# Nanobody mutations at the YunG interface

The target was YunG, from Pseudomonadota: MTQEAQTPAVSKTFATPIELYRALLRVWSGDTSSPTHAWSATNPAQNHCSVTALIVHDCFGGEILTTRTSGGTHFYNLIDGKRWDLTISQFAEPIPFDDTRSSREEAFADTSREKYEMLKSRLVRLC

The starting nanobody, numbered sequentially along its chain: QVQLVESGGGMVQPGGSLRLSCAASGFTLSDYSMSWVRRAPGKGPEWVSTIHEPLDVTYYADSVKGRFTISRDNAKNTLYLQMNSLKPEDTALYYCARLNERSHRPLYYDHWGQGTQVTVSS

Co-folded model of the target and the binder:
Amino acid sequence: MTQEAQTPAVSKTFATPIELYRALLRVWSGDTSSPTHAWSATNPAQNHCSVTALIVHDCFGGEILTTRTSGGTHFYNLIDGKRWDLTISQFAEPIPFDDTRSSREEAFADTSREKYEMLKSRLVRLC
Amino acid sequence: QVQLVESGGGMVQPGGSLRLSCAASGFTLSDYSMSWVRRAPGKGPEWVSTIHEPLDVTYYADSVKGRFTISRDNAKNTLYLQMNSLKPEDTALYYCARLNERSHRPLYYDHWGQGTQVTVSS
Repeated sequence: MTQEAQTPAVSKTFATPIELYRALLRVWSGDTSSPTHAWSATNPAQNHCSVTALIVHDCFGGEILTTRTSGGTHFYNLIDGKRWDLTISQFAEPIPFDDTRSSREEAFADTSREKYEMLKSRLVRLC
Repeated sequence: QVQLVESGGGMVQPGGSLRLSCAASGFTLSDYSMSWVRRAPGKGPEWVSTIHEPLDVTYYADSVKGRFTISRDNAKNTLYLQMNSLKPEDTALYYCARLNERSHRPLYYDHWGQGTQVTVSS
């Protein structure tokens, strides 16, 4: 699989993180959550933080960040000096942000390449 | 200088509605997560609702879900709490507060308003 096949279409599809968030609400599902099927339609962002952080990073660059939560490591993004957490809605109340620097490698370890590619494919088809 | 000024409180019968406003000055409201916190007579502070920047994702305490709506108008630099189906248990002094989420644990509010009184009684 070539590098071009995995990345370019998603990065050119969304102008802003808010636009990407609205699209993600429509394509997150139990087969893309970590763990698989640990998900509910009434909490669409549930268990999608790492796979989502990878896609945000594809689209907008910047850094991947983490914080500790009671449920474990939570992944989100820093874009042009601003924090963006597209999966923040999964939580029932506000969380603290440690803003610990992370990586694509660490985020992939929390999800899988298969889930990441599936989610990207859905986003491209949506547009 | 950061200031938060609440308004819109008052006396209302059970089942009624009120809309609280919080006018912010000295900072851009949309750069911060903002909360409503209430203090009932003889009780400590109780978190009510938060709007999280920049997506404006909203959170509610279970006691108010489905009845209260937090929102903001960035052009007016103002936070709102729409309160419907009010109950006597909602009687409290309501504060807006600015959440400090920047690189620090634990979460805390770095600025508070003086509060606006809501009284729900027959």

All structures and binding effects described here were computed rather than measured.

## Trial 1: H to F at position 104 and R to Y at position 105

Both mutations lay in the binder's CDR3. H104 had no steady contact, while R105 touched the target's P96, formed a salt bridge with D98 and hydrogen-bonded to the backbone of R68, close to that residue's like charge.

The pair was a probable impairment, and the starting design remained the parent. Both new rings only grazed the target's P96, and binder E101 lost target F97. Losing the arginine's polar contacts was a plausible cause, though neither mutation was tested alone.

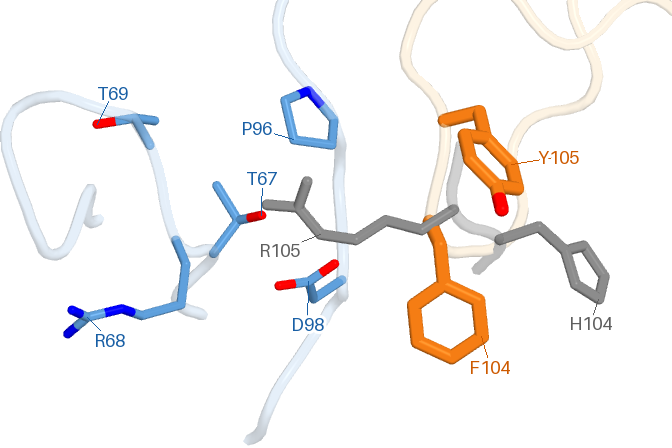
R to Y at position 105 and H to F at position 104, with old side chains gray, new ones orange and target residues, including R68, P96 and D98, blue. Throughout, dashed lines are the polar contacts of just the one model drawn; only those that persist from model to model count as bonds in the text.

## Trial 2: Y to D at position 108

Aspartate replaced Y108, a CDR3 residue with no lasting contact with YunG.

Predicted binding was enhanced, and this variant became the parent. D108 made no steady contact either, but binder H104 now lay against target F97 and hydrogen-bonded to its backbone. Meanwhile, binder T50, H52 and E101 lost contact with target P94, I88 and F97, respectively. The benefit was presumably indirect, perhaps through a change in how CDR3 sat.

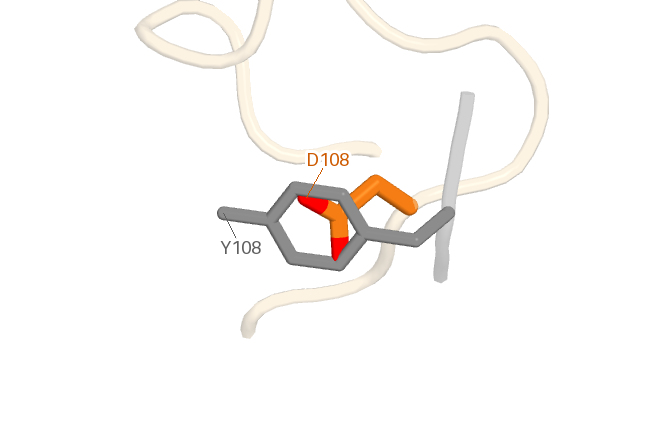
Y to D at position 108, with no target residue near enough to draw.

## Trial 3: L to F at position 29

In CDR1, L29 had no steady partner on the target and was enlarged to phenylalanine.

The binder bearing this mutation was predicted to engage YunG about as tightly as the parent, which was kept. F29 also stayed out of the interface, which probably explained the indifference.

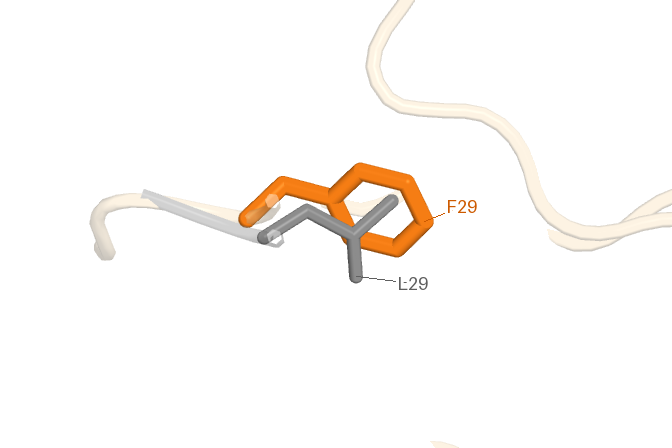
L to F at position 29, with no target residue within drawing range.

## Trial 4: P to E at position 106

In the parent, P106 of CDR3 rested on the target's loop residues P94, I95 and P96.

Glutamate here was a probable wash and was not carried forward. It touched the same residues, and binder H52 regained target I88. The proline ring seemed dispensable, perhaps because glutamate's methylene groups could cover the same surface.

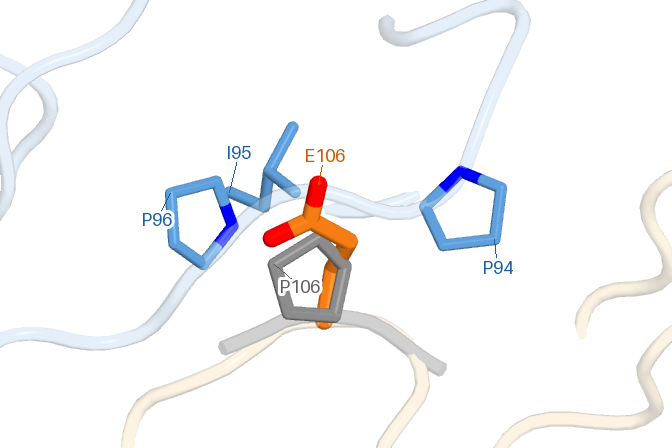
P to E at position 106, beside target P94, I95 and P96.

## Trial 5: L to Y at position 55

Tyrosine replaced L55 of CDR2, which sat against the target's Y21 and L86.

Predicted binding was greatly diminished, and the parent stood. The variant could not be placed on the target with confidence, so its contacts could not be interpreted. A rigid ring with a polar tip may have suited this hydrophobic patch poorly.

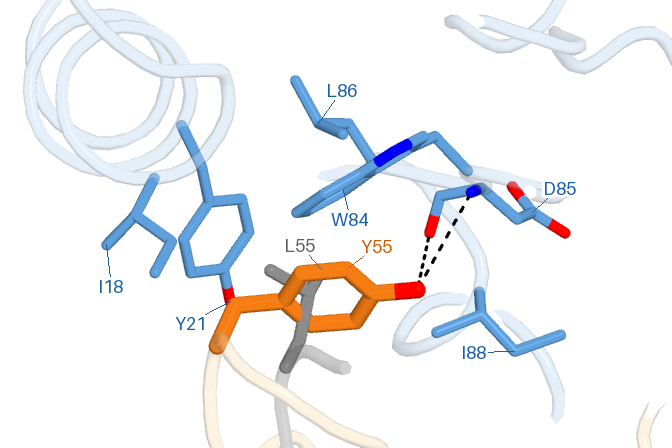
L to Y at position 55, among target residues including Y21, W84 and L86.

## Trial 6: E to I at position 101

E101 in CDR3, which only brushed the target's R83, was changed to isoleucine.

In the model, this binder held YunG about as tightly as the parent, so glutamate stayed. I101 was just as marginal a neighbour of R83. The contact was apparently too slight for the loss of charge to matter.

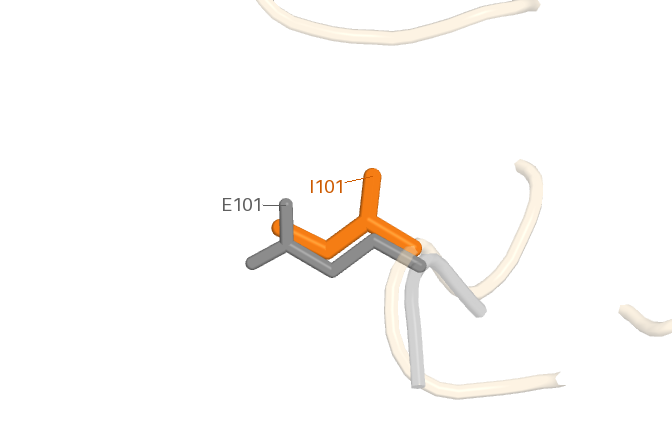
E to I at position 101, with no target residue close enough to show.

## Trial 7: Y to L at position 59

Y59 in CDR2 hydrogen-bonded to the backbone of the target's I88 and lay along its A92, E93 and P94.

Leucine was a severe predicted impairment and was dropped. It kept only P94, although binder L55 picked up target I18. A shorter aliphatic side chain could not supply the hydrogen bond and probably covered too little of the loop.

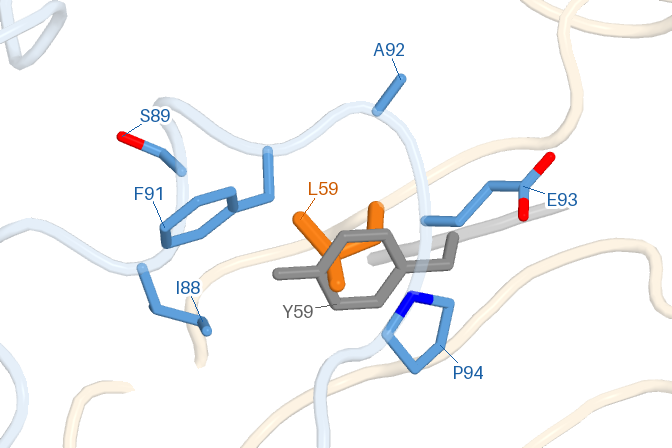
Y to L at position 59, with target I88, S89 and F91 through P94.

## Trial 8: Y to W at position 59

The same tyrosine, spanning the target from the I88 backbone to P94, was next replaced by tryptophan.

Computed binding was enhanced, making this the new parent. W59 lay against target I88, A92, E93 and P94 and hydrogen-bonded to the backbone of F91, while binder H52 recovered target I88. The indole appeared to offer what leucine lacked: a broad, flat face together with a hydrogen-bond donor.

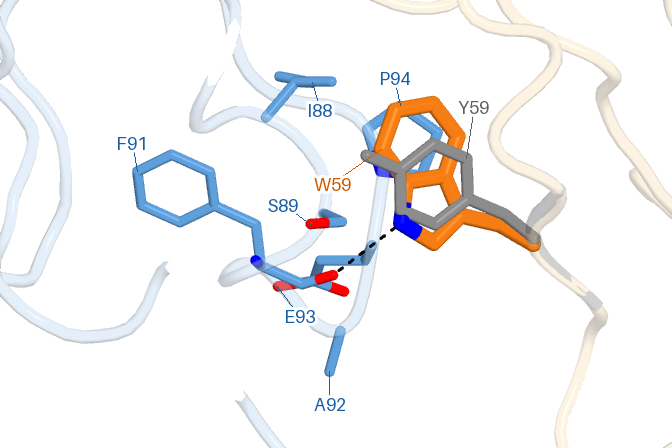
Y to W at position 59, near target residues including I88, F91 and P94.

## Trial 9: W to Y at position 59 and H to I at position 104

W59, with its hold on the target's I88 and F91 through P94, reverted to tyrosine. Isoleucine also replaced H104, which had touched target F97, D98 and D99 and hydrogen-bonded to the F97 backbone through both main chain and side chain.

This binder was predicted to engage the target far less tightly than the parent and was set aside. Y59 bonded to the I88 backbone again but otherwise touched only E93 and P94, and binder H52 lost I88. I104 kept the main-chain bond and contact with F97 and D98, but lost the side-chain bond and D99. The reversion likely explained part of the drop, whose size suggested that the histidine mattered too.

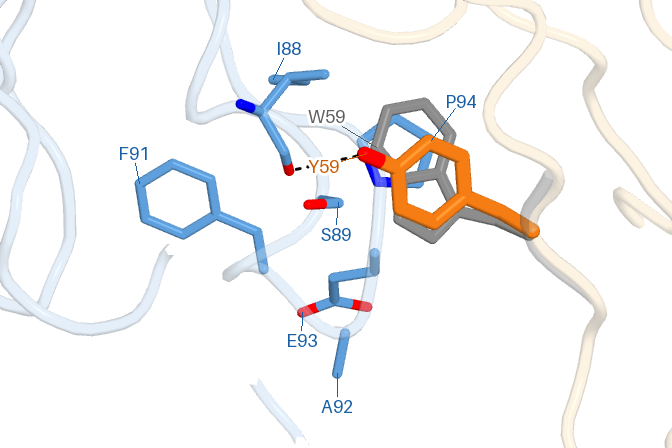
W to Y at position 59, alongside target I88, S89 and F91 through P94.

## Trial 10: E to S at position 53

E53 in CDR2 formed a salt bridge with K82, on a strand of the target.

Serine was a probable wash, leaving the parent unchanged. S53 made no steady contact, so the bridge seemed to be worth little, as often happens when water competes for the charges.

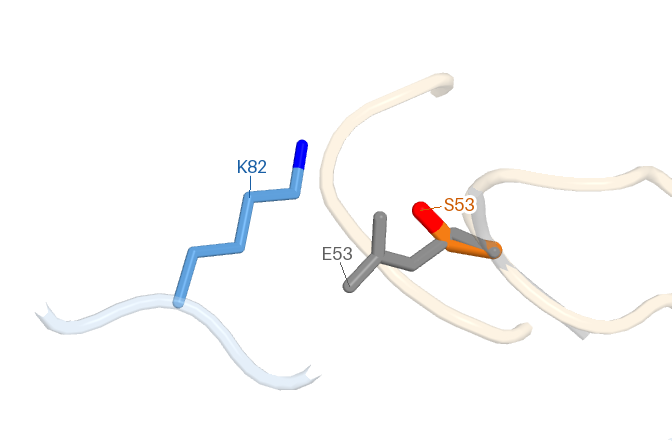
E to S at position 53, next to target K82.

## Trial 11: W to K at position 59 and H to R at position 104

Long, positively charged side chains replaced both W59, which covered the target's I88 and F91 through P94, and H104, which met its F97 through D99.

Predicted binding was sharply diminished, and the parent was retained. K59 touched target A92 and bonded to the S89 backbone, while R104 formed a salt bridge with D98 but let go of F97. The pose shifted: binder H52 moved from target F97 to P94, binder P106 lost target P94 and I95, and binder W47 and T50 gained target E93 and P94, respectively. The new contacts apparently could not replace those of the rings, though the blame could not be divided between the mutations.

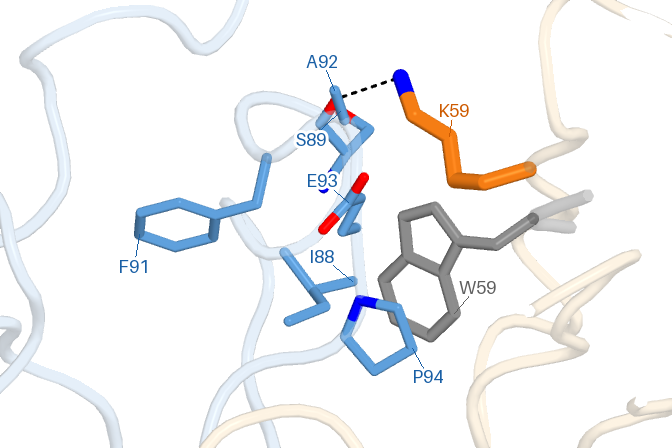
W to K at position 59, with target residues including S89, A92 and P94.

## Trial 12: L to F at position 29

This CDR1 mutation recurred, now on the parent carrying W59, where L29 still had no steady target contact.

The modelled binder engaged YunG about as tightly as the parent, and leucine stayed. F29 again found no partner, consistent with a position outside the interface.

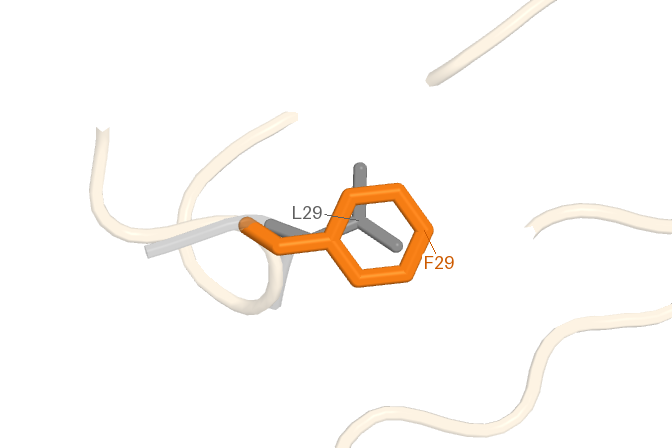
L to F at position 29, with no target residue near enough to appear.

## Trial 13: E to S at position 53 and P to R at position 106

Binder E53 was paired with the target's K82, and binder P106 rested on its P94, I95 and P96.

Together, the mutations were a probable improvement, and both passed into the new parent. S53 gave up the salt bridge. R106 kept the proline's contacts, adding a salt bridge with target E93 and a hydrogen bond to the P94 backbone, although binder H104 lost its main-chain bond to F97. Since serine alone had been neutral, arginine was the likely source of the gain. Glutamate at 106 had cost nothing, which pointed to arginine's reach and hydrogen bonding more than to charge alone.

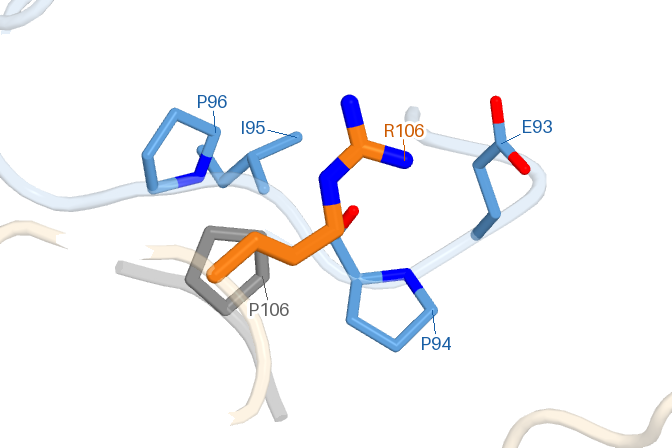
P to R at position 106, beside target E93, P94, I95 and P96.

## Trial 14: L to W at position 55

Tryptophan replaced L55, which still sat against the target's Y21 and L86.

Expected binding was diminished, so leucine was kept. W55 reached target W84, D85 and I88 as well, and binder T50 gained P94, but binder P54 and V57 lost target K82 and I88, respectively. The ring may have won its contacts at its neighbours' expense. Because the smaller tyrosine had fared worse on an earlier parent, shape and polarity probably mattered as well as bulk.

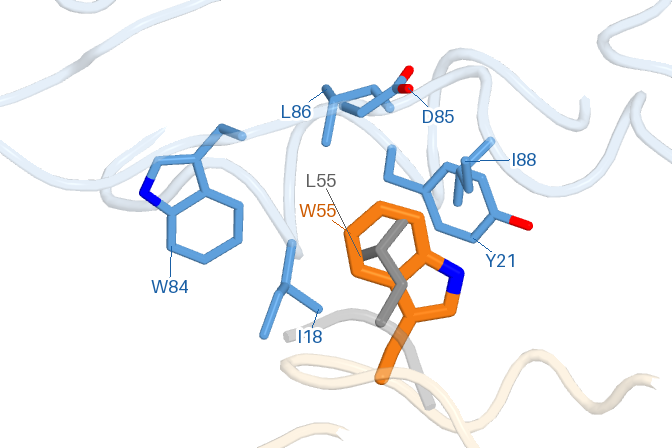
L to W at position 55, among target I18, Y21, W84, D85, L86 and I88.

## Trial 15: T to V at position 50

T50 in CDR2, which only skimmed the target's P94, was exchanged for the similarly shaped valine.

The resulting binder was predicted to hold the target about as tightly as the parent and was not adopted. V50 made fuller contact with P94, but that small hydrophobic gain seemed to count for little.

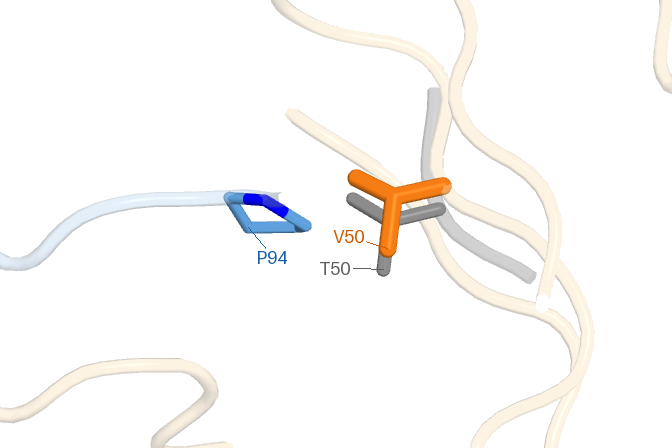
T to V at position 50, next to target P94.

## Trial 16: H to V at position 52

H52 in CDR2 touched both I88, in a target helix, and F97, in the target's loop.

Valine was a large predicted impairment, and histidine stayed. V52 had no steady contact, and the return of the main-chain bond between binder H104 and target F97 did not compensate. Valine was probably too short to span the gap that the imidazole had filled.

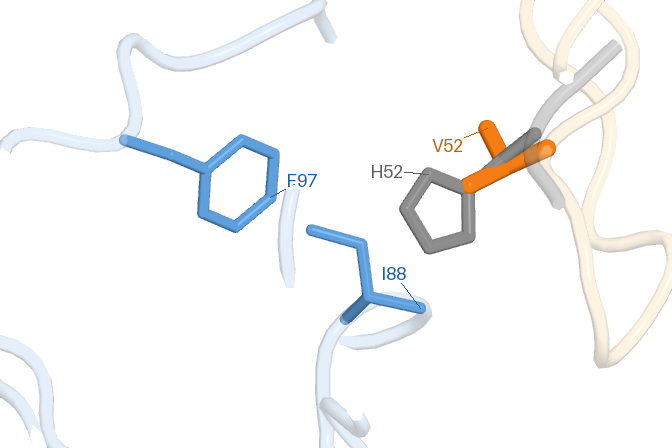
H to V at position 52, with target I88 and F97.

## Trial 17: V to T at position 57

Threonine replaced V57 of CDR2, which leaned on the target's helical I88 and S89.

Predicted binding was essentially unaffected, and the parent was kept. T57 retained S89 but lost I88, suggesting that this particular hydrophobic contact contributed little.

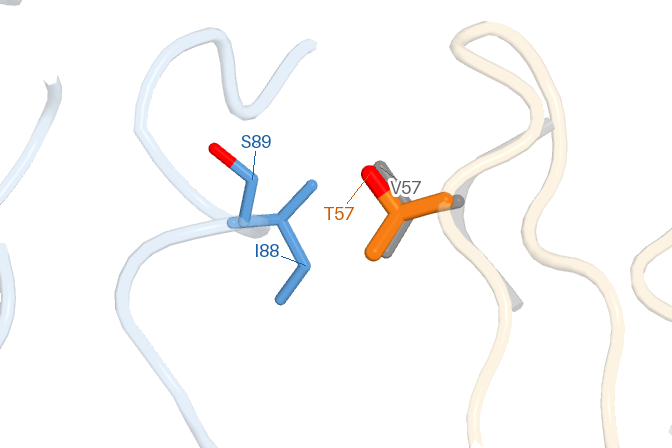
V to T at position 57, beside target I88 and S89.

## The final design and what YunG wants from a binder

The best design came from trial 13 and ranked far above the start, with a confidently predicted interface. It carried E to S at position 53, Y to W at position 59, P to R at position 106 and Y to D at position 108.

Its sequence was: QVQLVESGGGMVQPGGSLRLSCAASGFTLSDYSMSWVRRAPGKGPEWVSTIHSPLDVTWYADSVKGRFTISRDNAKNTLYLQMNSLKPEDTALYYCARLNERSHRRLDYDHWGQGTQVTVSS

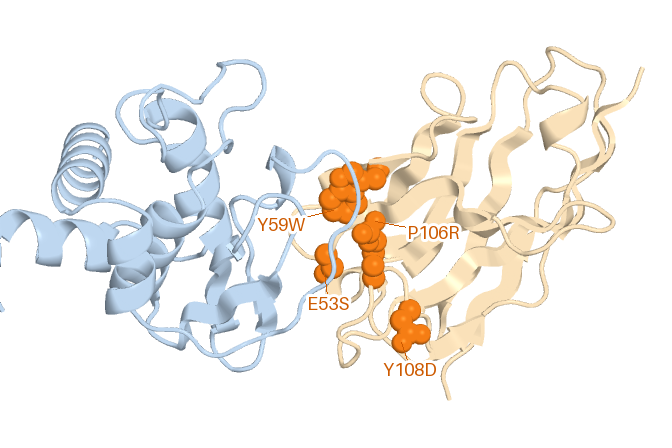
The final complex, with YunG pale blue, the binder pale orange and the side chains that differ from the start as orange spheres.

The predictions favored a binder that covered the target's loop from F91 to D99, hydrogen-bonded to its backbone and also held the hydrophobic residues Y21, L86 and I88. In CDR2, that meant an aromatic hydrogen-bond donor at 59, preferably tryptophan, histidine at 52 to bridge target I88 and F97, and leucine at 55. In CDR3, they favored arginine at 106 to reach target E93 and aspartate at 108, which seemed to act indirectly. Keeping binder H104 against target F97 also looked favorable, although it was only ever changed alongside another residue.

Binder positions 29, 50, 53, 57 and 101 tolerated the substitutions tried. The predictions argued against tyrosine or tryptophan at 55, a short side chain such as valine at 52, and giving up the aromatic ring at 59.